The target was the UPF0102 protein DCM51_00045 from an Actinomycetes bacterium, possibly a single domain of it. Its binding site ran along a helix near the N-terminus and took in neighboring strands and loops.

Target sequence: MVPTPSHLLLGRWGEDLAASQLAALGWTILARQWRCPQGEADLIARDVDTGDLVVCEVKTRSSTRFGSPLEAITPQRMRRLQCVAYEWMRRFGHHGPVRIDAMAIIAPHDGSAVTIEHRRGLQ

The starting design was a 67-residue minibinder with two helices: MSEEEKEKEKEEFRKWFEGFARGFRQAAKQAEEQAAKLGSKESKETAEKYVRQMMQSFQRTAEEEFQ

The two are predicted to dock like this:
């Protein structure tokens, strides 16, 4: 019987990879899995090129059969992420622009290449 | 479970694990190469930290399978 990777494990691996991707761009990772009364953000970072505070939603799947994972981010989820970003700004004194990004990671279980799509500025 | 059945399950897990690990490691290598292009030691070390965390999670998963 083959152990099935839980969606939690795949998501955790995807978030680690996403953090490494943002760090590789020279961005500062300010928080991971940050929670507040308005919700939770997977990654909060500062875009080194624009100065934006970025909340990055990470979606990890093993297939693209039903389109990009980024197409499943609802307007309600977007609003929630914006609220989380403003709460982070309020608590930690950020004064620059806020941006919501998403990162779709497709990691096929057959071992073929992982693909990463970083969609900047979903709002 | 027979010894042959145990060996088949270990091989199937190994293939599953190696598939995901290969894909994630290759993507992480690309990130480390990008960080090297920036010339920032801090960016390289940070990217490497998160890759190590991911690989440690892979190792823990493998160990739990064989308990």
């Amino acid at each position: 019987m083959v152990p099935t990777p839980s969606h939690l494990l795949l998501g955790r691996w995807g978030e680690d990879l996403a953090a490494s991707q943002l760090a590789a761009l020279g961005w500062t990772i300010l928080a991971r899995q940050w929670r507040c009364p308005q919700g939770e953000a997977d990654l909060i970072a500062r875009d080194v090129d624009t100065g934006d505070l970025v909340v990055c939603e990470v979606k990890t799947r093993s297939s693209t059969r039903f389109g990009s994972p980024l197409e499943a981010i609802t307007p309600q989820r977007m609003r929630r992420l914006q609220c989380v970003a403003y709460e982070w700004m309020r608590r930690f004194g950020h004064h620059g622009p806020v941006r919501i990004d998403a990162m779709a990671i497709i990691a096929p279980h057959d071992g073929s290449a992982v693909t990463i799509e970083h969609r900047r500025g979903l709002q | 479970m027979s010894e042959e059945e145990k060996e088949k399950e270990k091989e199937e897990f190994r293939k599953w694990f190696e598939g995901f690990a290969r894909g994630f490691r290759q993507a992480a290598k690309q990130a480390e190469e990008q960080a090297a292009k920036l010339g920032s030691k801090e960016s390289k070390e940070t990217a490497e930290k998160y890759v190590r965390q991911m690989m440690q999670s892979f190792q823990r998963t493998a160990e739990e399978e064989f308990q």

No affinities were measured for these designs; every structure and outcome was a computed prediction.

The first binder helix lay along the target helix from Leu10 to Leu25, also reaching the stretch from Ala107 to Val114. The second faced target Trp13, Asp16, Ser20, Ala23 and Arg32. Each step mutated the best design so far, called the template, and was compared with it. All mutations were in the binder, and target residues are identified as such.

The first step, Phe58→Met in the second helix, scored level with the starting design, which remained the template. Methionine rested against target Trp13 as phenylalanine had, and binder Thr61 also came into contact with that ring. A flexible hydrophobic chain apparently served as well here as an aromatic one.

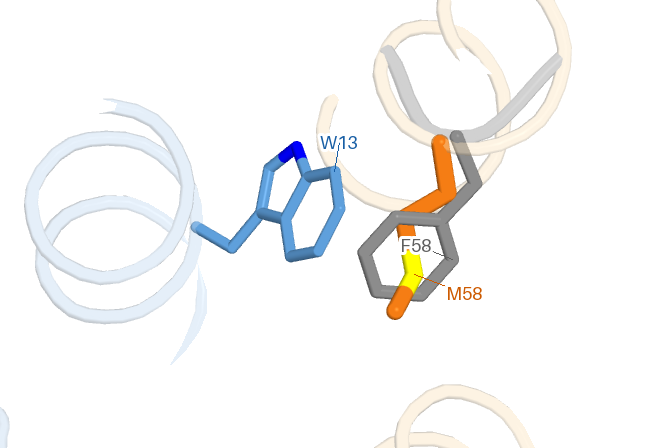
Phe58→Met beside target Trp13, with the old side chain in gray, the new one in orange and the target in blue. Each close-up shows one of several predicted models, with close polar atoms joined by dashes; the text goes by what most predictions agree on, which may be fewer bonds.

Leu38→Asn, Ser43→Ala and Gln53→Glu together also scored about even, and were not kept. Glu53 replaced a hydrogen bond to target Arg32 with a salt bridge, while Asn38 gave up the contact with target Leu25. Ala43 stayed at the fringe of the site. The changes may have offset one another, or each may have mattered little; exposed salt bridges often add little because water solvates the separate charges well.

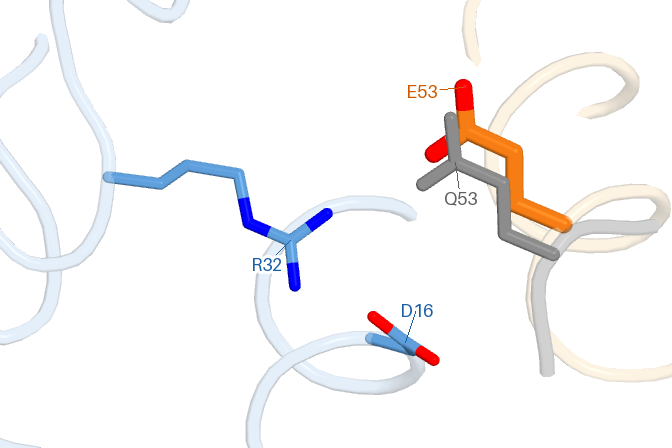
Gln53→Glu with target Asp16 and Arg32.

The pair Ala35→Glu and Ala47→Ser scored below the template. Ser47 formed a hydrogen bond to target Ser20, but Glu35 lost the contact that alanine had made with target Ala24, and the binder shifted on the target. A long, charged side chain plausibly suited that small nonpolar patch poorly, although its effect was not tested alone.

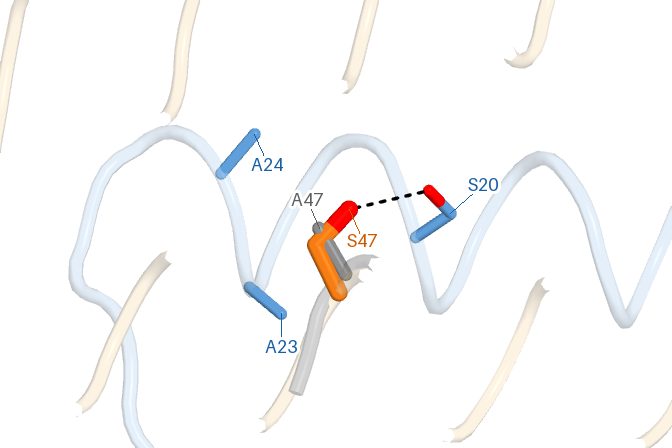
Ala47→Ser with target Ser20, Ala23 and Ala24.

Combining Glu9→Asp, Ala35→Leu and Ser57→Asn gave a design that scored far below the template. It could not be placed reliably on the target, so only the old contacts offered clues. Glu9 had had no stable partner, whereas Ala35 had sat against target Ala24 and Ser57 had hydrogen-bonded to target Trp13. Enlarging either small residue could have crowded the interface.

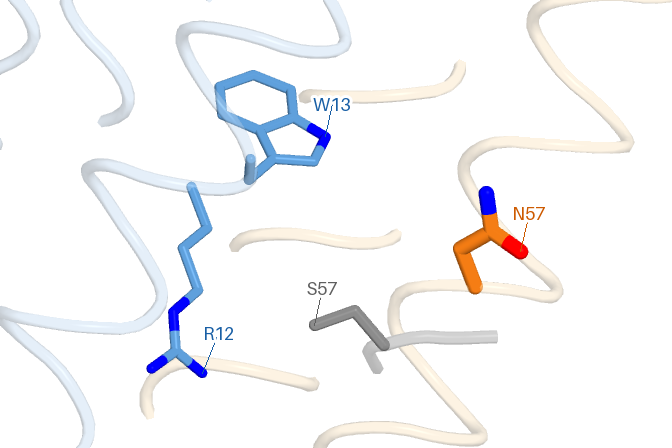
Ser57→Asn with target Arg12 and Trp13.

Phe13→Tyr with Phe24→Gln, both in the first helix, likewise scored far below, and the binding mode became uncertain. Phe13 had touched target Pro3 at the edge of the site. Phe24 had occupied a hollow lined by target Leu10, Trp13, Gly14, Leu17 and Ala107. Putting a polar amide in that largely nonpolar hollow seemed the likelier cause.

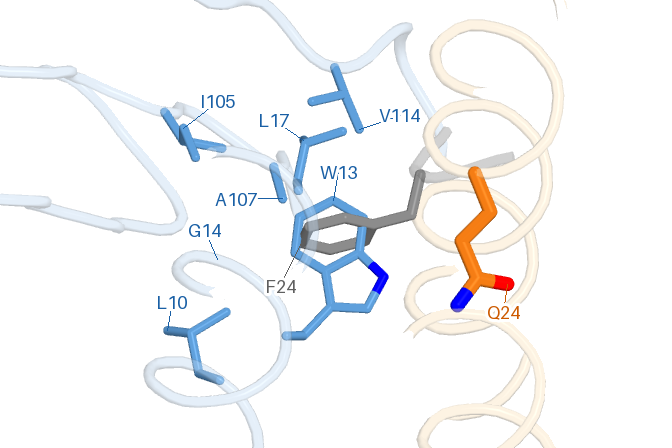
Phe24→Gln among target Leu10, Trp13, Gly14, Leu17, Ile105, Ala107 and Val114.

The single mutation Ala27→Gly scored far below the template and left no dependable model of the complex. The alanine methyl group had nestled against target Leu17 and Val114. Glycine removed that group and is also a poor helix former, so lost packing and a less stable first helix could both have contributed.

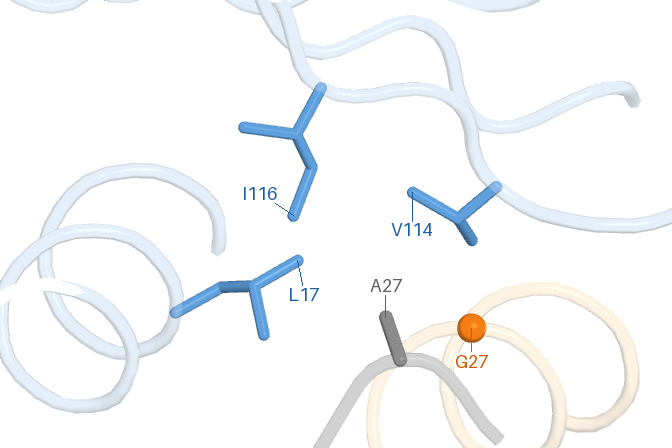
Ala27→Gly with target Leu17, Val114 and Ile116.

A variant carrying Phe24→Ile, Leu38→Met and Ala47→Tyr fell far below the template as well, again without a settled position on the target. Isoleucine preserved hydrophobicity at position 24 but lacked the reach and flat face of phenylalanine. Tyrosine placed a large ring where Ala47 had just brushed target Ser20, Ala23 and Ala24. Either seemed more disruptive than the conservative exchange beside target Leu25.

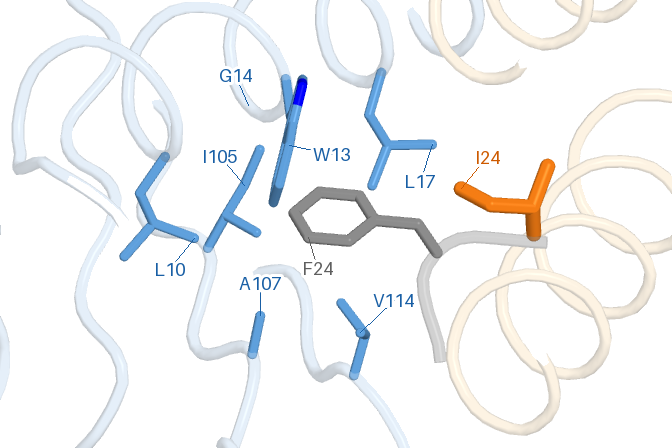
Phe24→Ile, laid onto the template's pose, with the target residues around Trp13, Leu17 and Ala107.

Gly23→Tyr and Ser57→Val, made together, scored far below the template, and no trustworthy complex emerged. Gly23 had lain near target Ser112 and Val114, where there was probably little room for a ring. Valine, meanwhile, could not reproduce the hydrogen bond from Ser57 to target Trp13. The two effects could not be separated.

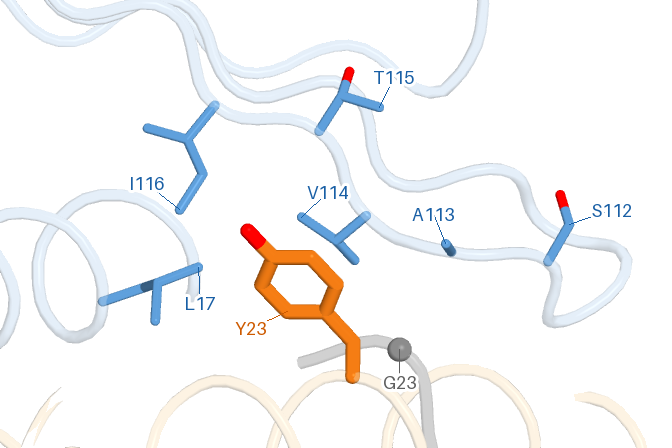
Gly23→Tyr, laid onto the template's pose, with target Leu17 and Ser112 through Ile116.

With Gly19→Asn, Ala31→Val and Glu42→Gln, the design scored far above the template and replaced it. Gly19 had only grazed the target, but Asn19 hydrogen-bonded to the backbone of target His109 and lay against Asp110 and Gly111 in the same loop. Val31 packed against target Ser20, where alanine had met Gln21. Position 42 made no lasting contact in either form.

Nearby, binder Gly23 gained a backbone-to-backbone hydrogen bond with target Val114, which binder Phe24 now also contacted. Binder Trp16 exchanged target Pro5 for Leu10. The first helix thus appeared better seated, although no one mutation could be credited.

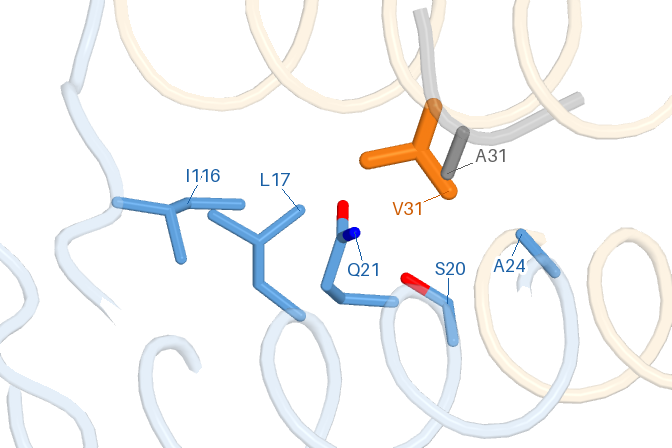
Ala31→Val with target Leu17, Ser20, Gln21, Ala24 and Ile116.

On this template, Phe24→Ile with Ser43→Asn scored far below. Phe24 had reached target Leu10, Trp13, Gly14, Leu17, Ile105, Ala107 and Val114, whereas isoleucine only skimmed Leu17, Ala107 and Val114. Asn43 settled against target Gly26, and binder Phe13 and Trp16 lost their hold on target Leu9. The underfilled hollow was the most plausible explanation, consistent with both earlier replacements of Phe24.

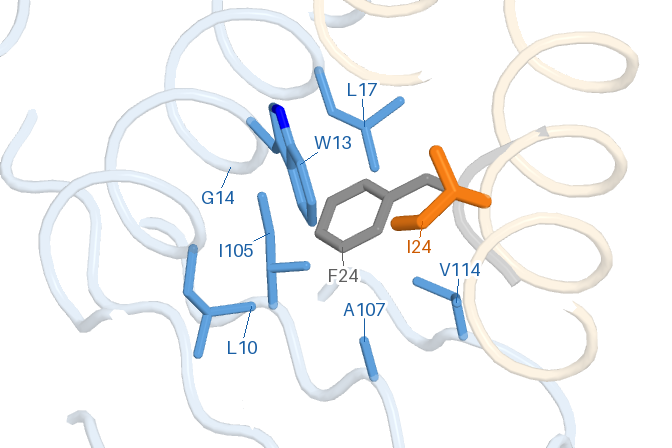
Phe24→Ile among target Leu10, Trp13, Gly14, Leu17, Ile105, Ala107 and Val114.

Ser43→Ala alone scored above the template and was carried forward. Both residues made only glancing contact near target Ala23 and Gly26, so the contacts did not explain the gain. Alanine's stronger helix preference may have steadied the start of the second helix. The same mutation had brought no net gain earlier, when combined with two others in the starting design.

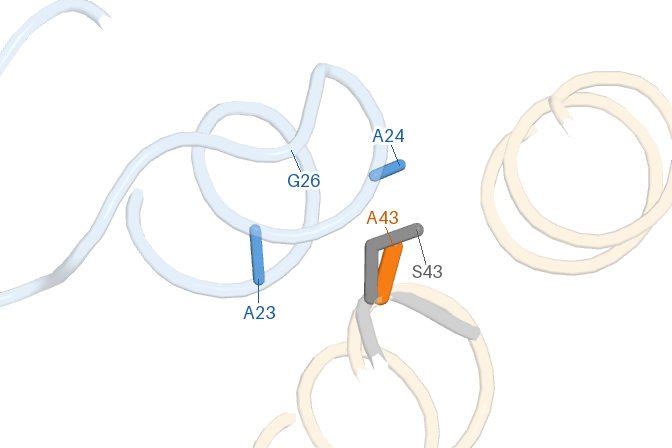
Ser43→Ala with target Ala23, Ala24 and Gly26.

Leu38→Phe with Ala47→Ser scored on a par with the template, which stayed in place. Ser47 kept the packing against target Ala23 and Ala24 and added a hydrogen bond to the backbone of target Ser20. Phe38 lost leucine's light contact with the end of the target helix, and binder Gln34 lost a hydrogen bond to target Gln21. Serine evidently fitted at position 47, which cast further suspicion on Glu35 in the earlier pairing.

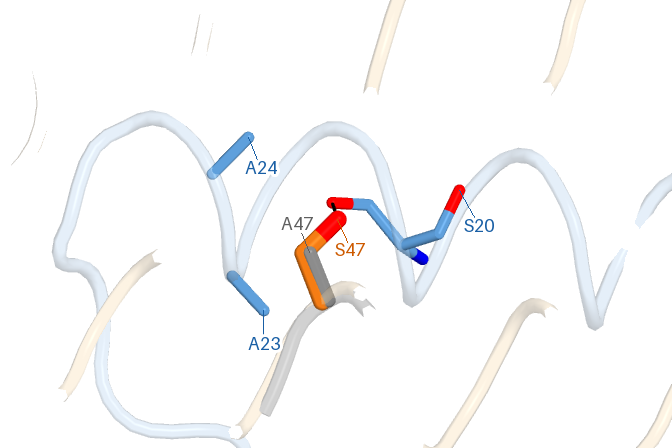
Ala47→Ser with target Ser20, Ala23 and Ala24.

The combination of Phe13→Trp, Ala28→Tyr and Glu65→Arg scored far below the template. Trp13 of the binder reached target Pro3, and Arg65 lost glutamate's faint contact with target Thr4. Tyr28 pressed against target Leu17 and Ser20 and hydrogen-bonded to the backbone of target Asp16 and Leu17, where alanine had hardly made contact. However, binder Trp16 came away from target Trp13, and binder Phe20 from target Ser62 and Pro108. The added bulk may have made its contacts at the expense of established ones.

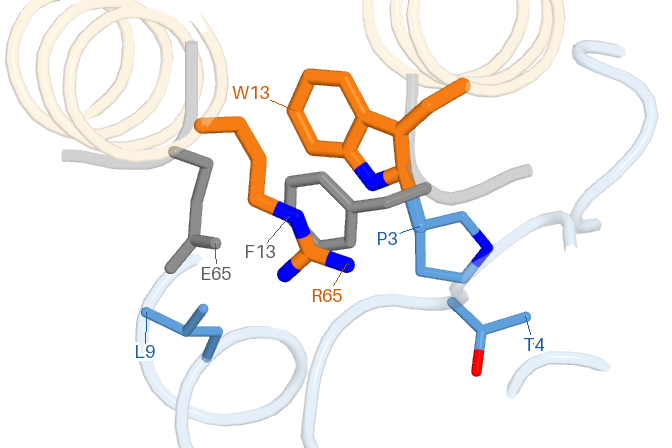
Phe13→Trp and Glu65→Arg with target Pro3, Thr4 and Leu9.

Ala47→Leu and Met54→Gln together scored far below the template, with no reliable bound arrangement. Ala47 had fitted closely against target Ala23 and Ala24, and Met54 had covered target Trp13 and Asp16. Leucine may have been too large, as suspected for tyrosine at that position, while glutamine would have offered the tryptophan a less hydrophobic partner.

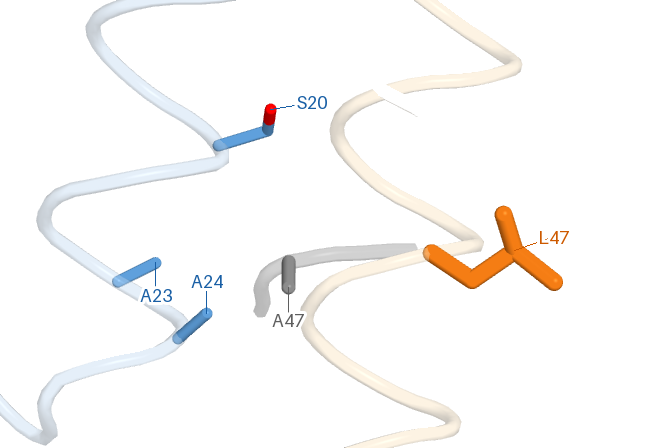
Ala47→Leu, laid onto the template's pose, with target Ser20, Ala23 and Ala24.

On its own, Phe17→Ser scored below the template. The phenyl ring had packed against target Trp13, which serine scarcely reached. Binder Met54 and Thr61 picked up contacts with target Leu17 and Leu9, respectively, but binder Gln53 lost its hydrogen bond to target Arg32. The result suggested that nonpolar cover on this side of the tryptophan was valuable.

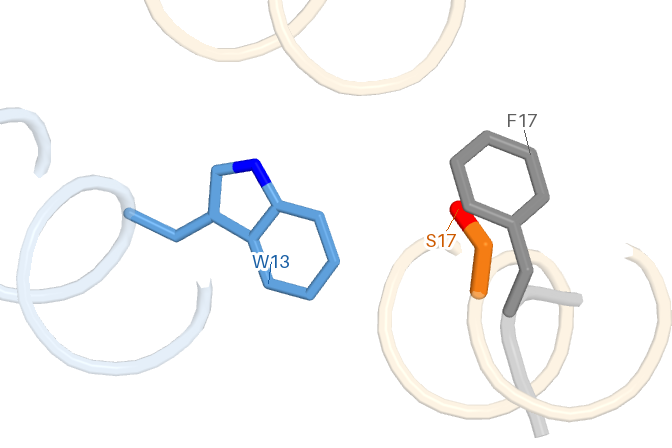
Phe17→Ser beside target Trp13.

Met1→Gln, Leu38→Phe and Tyr50→Gln jointly scored below the template. Position 1 had no steady partner, and Phe38 had already appeared in a variant that scored level, so Tyr50 was the likely source. Its ring had spanned target Ala19, Ser20, Ala23, Ile29 and Arg32. Glutamine kept the first two contacts and hydrogen-bonded to target Arg32, but binder Gln53 lost its own bond to that arginine. One polar contact had in effect replaced another while packing shrank.

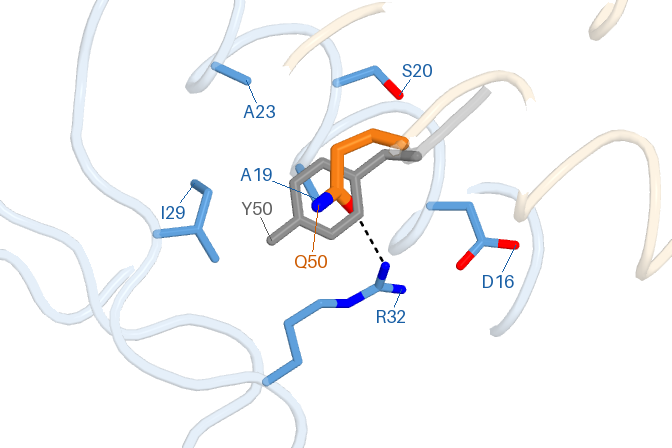
Tyr50→Gln with target Asp16, Ala19, Ser20, Ala23, Ile29 and Arg32.

Phe20→Val with Ala21→Thr scored above the template and became the new one. Valine kept contact with target Trp13 and His109 but gave up target Leu10, Ser62, Ala107 and Pro108. Thr21 packed against target Trp13, which alanine had only brushed. Binder Trp16 gained a hydrogen bond to target His109, while binder Arg22 lost one to the backbone of target Asp110. The smaller residue at position 20 may have let its neighbors settle better, but neither mutation was tested alone, and the contacts did not fully account for the gain.

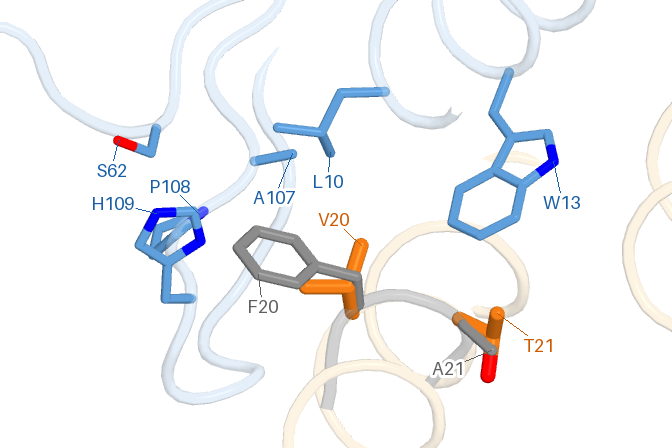
Phe20→Val and Ala21→Thr with target Leu10, Trp13, Ser62, Ala107, Pro108 and His109.

This design was the best overall, scoring far above the start with a confidently predicted interface. It carried Gly19→Asn, Phe20→Val, Ala21→Thr, Ala31→Val, Glu42→Gln and Ser43→Ala.

Final sequence: MSEEEKEKEKEEFRKWFENVTRGFRQAAKQVEEQAAKLGSKQAKETAEKYVRQMMQSFQRTAEEEFQ

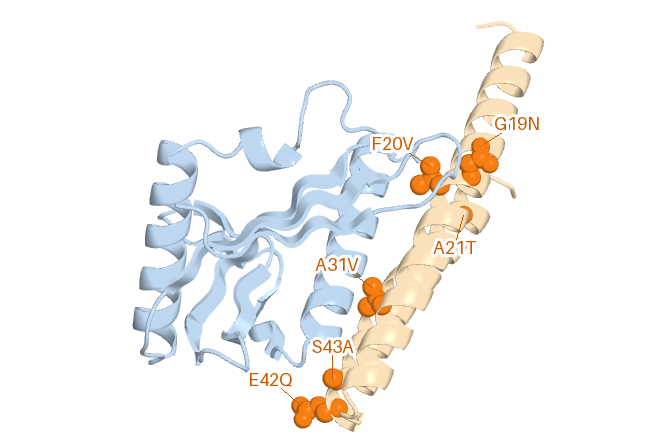
The whole final complex, with the target in pale blue, the binder in pale orange and the side chains that differ from the start as orange spheres.

The predictions favored a binder that surrounded target Trp13, using Trp16, Phe17, Val20, Thr21, Met54 and Phe58 for packing and Ser57 for a hydrogen bond. Methionine served equally at position 58. They also favored two broad aromatic residues: Phe24 in the hollow beside target Trp13 and Leu17, and Tyr50 across target Ala19, Ala23 and Ile29. Asn19 against the target's His109 loop and Val31 against its helix belonged to the largest gain, though only as part of a group.

Where the surfaces approached closely, the models preferred small residues: glycine at 23, alanine at 27, 28, 35 and 43, and alanine or serine at 47. The changes to avoid were removing the Ala27 methyl group, trading Phe17 for a small polar residue and, on the evidence of combined mutations, replacing Phe24 or Tyr50 or adding bulk at those tight positions. An extra hydrogen bond or salt bridge did not reliably improve predicted binding, particularly when packing was lost with it.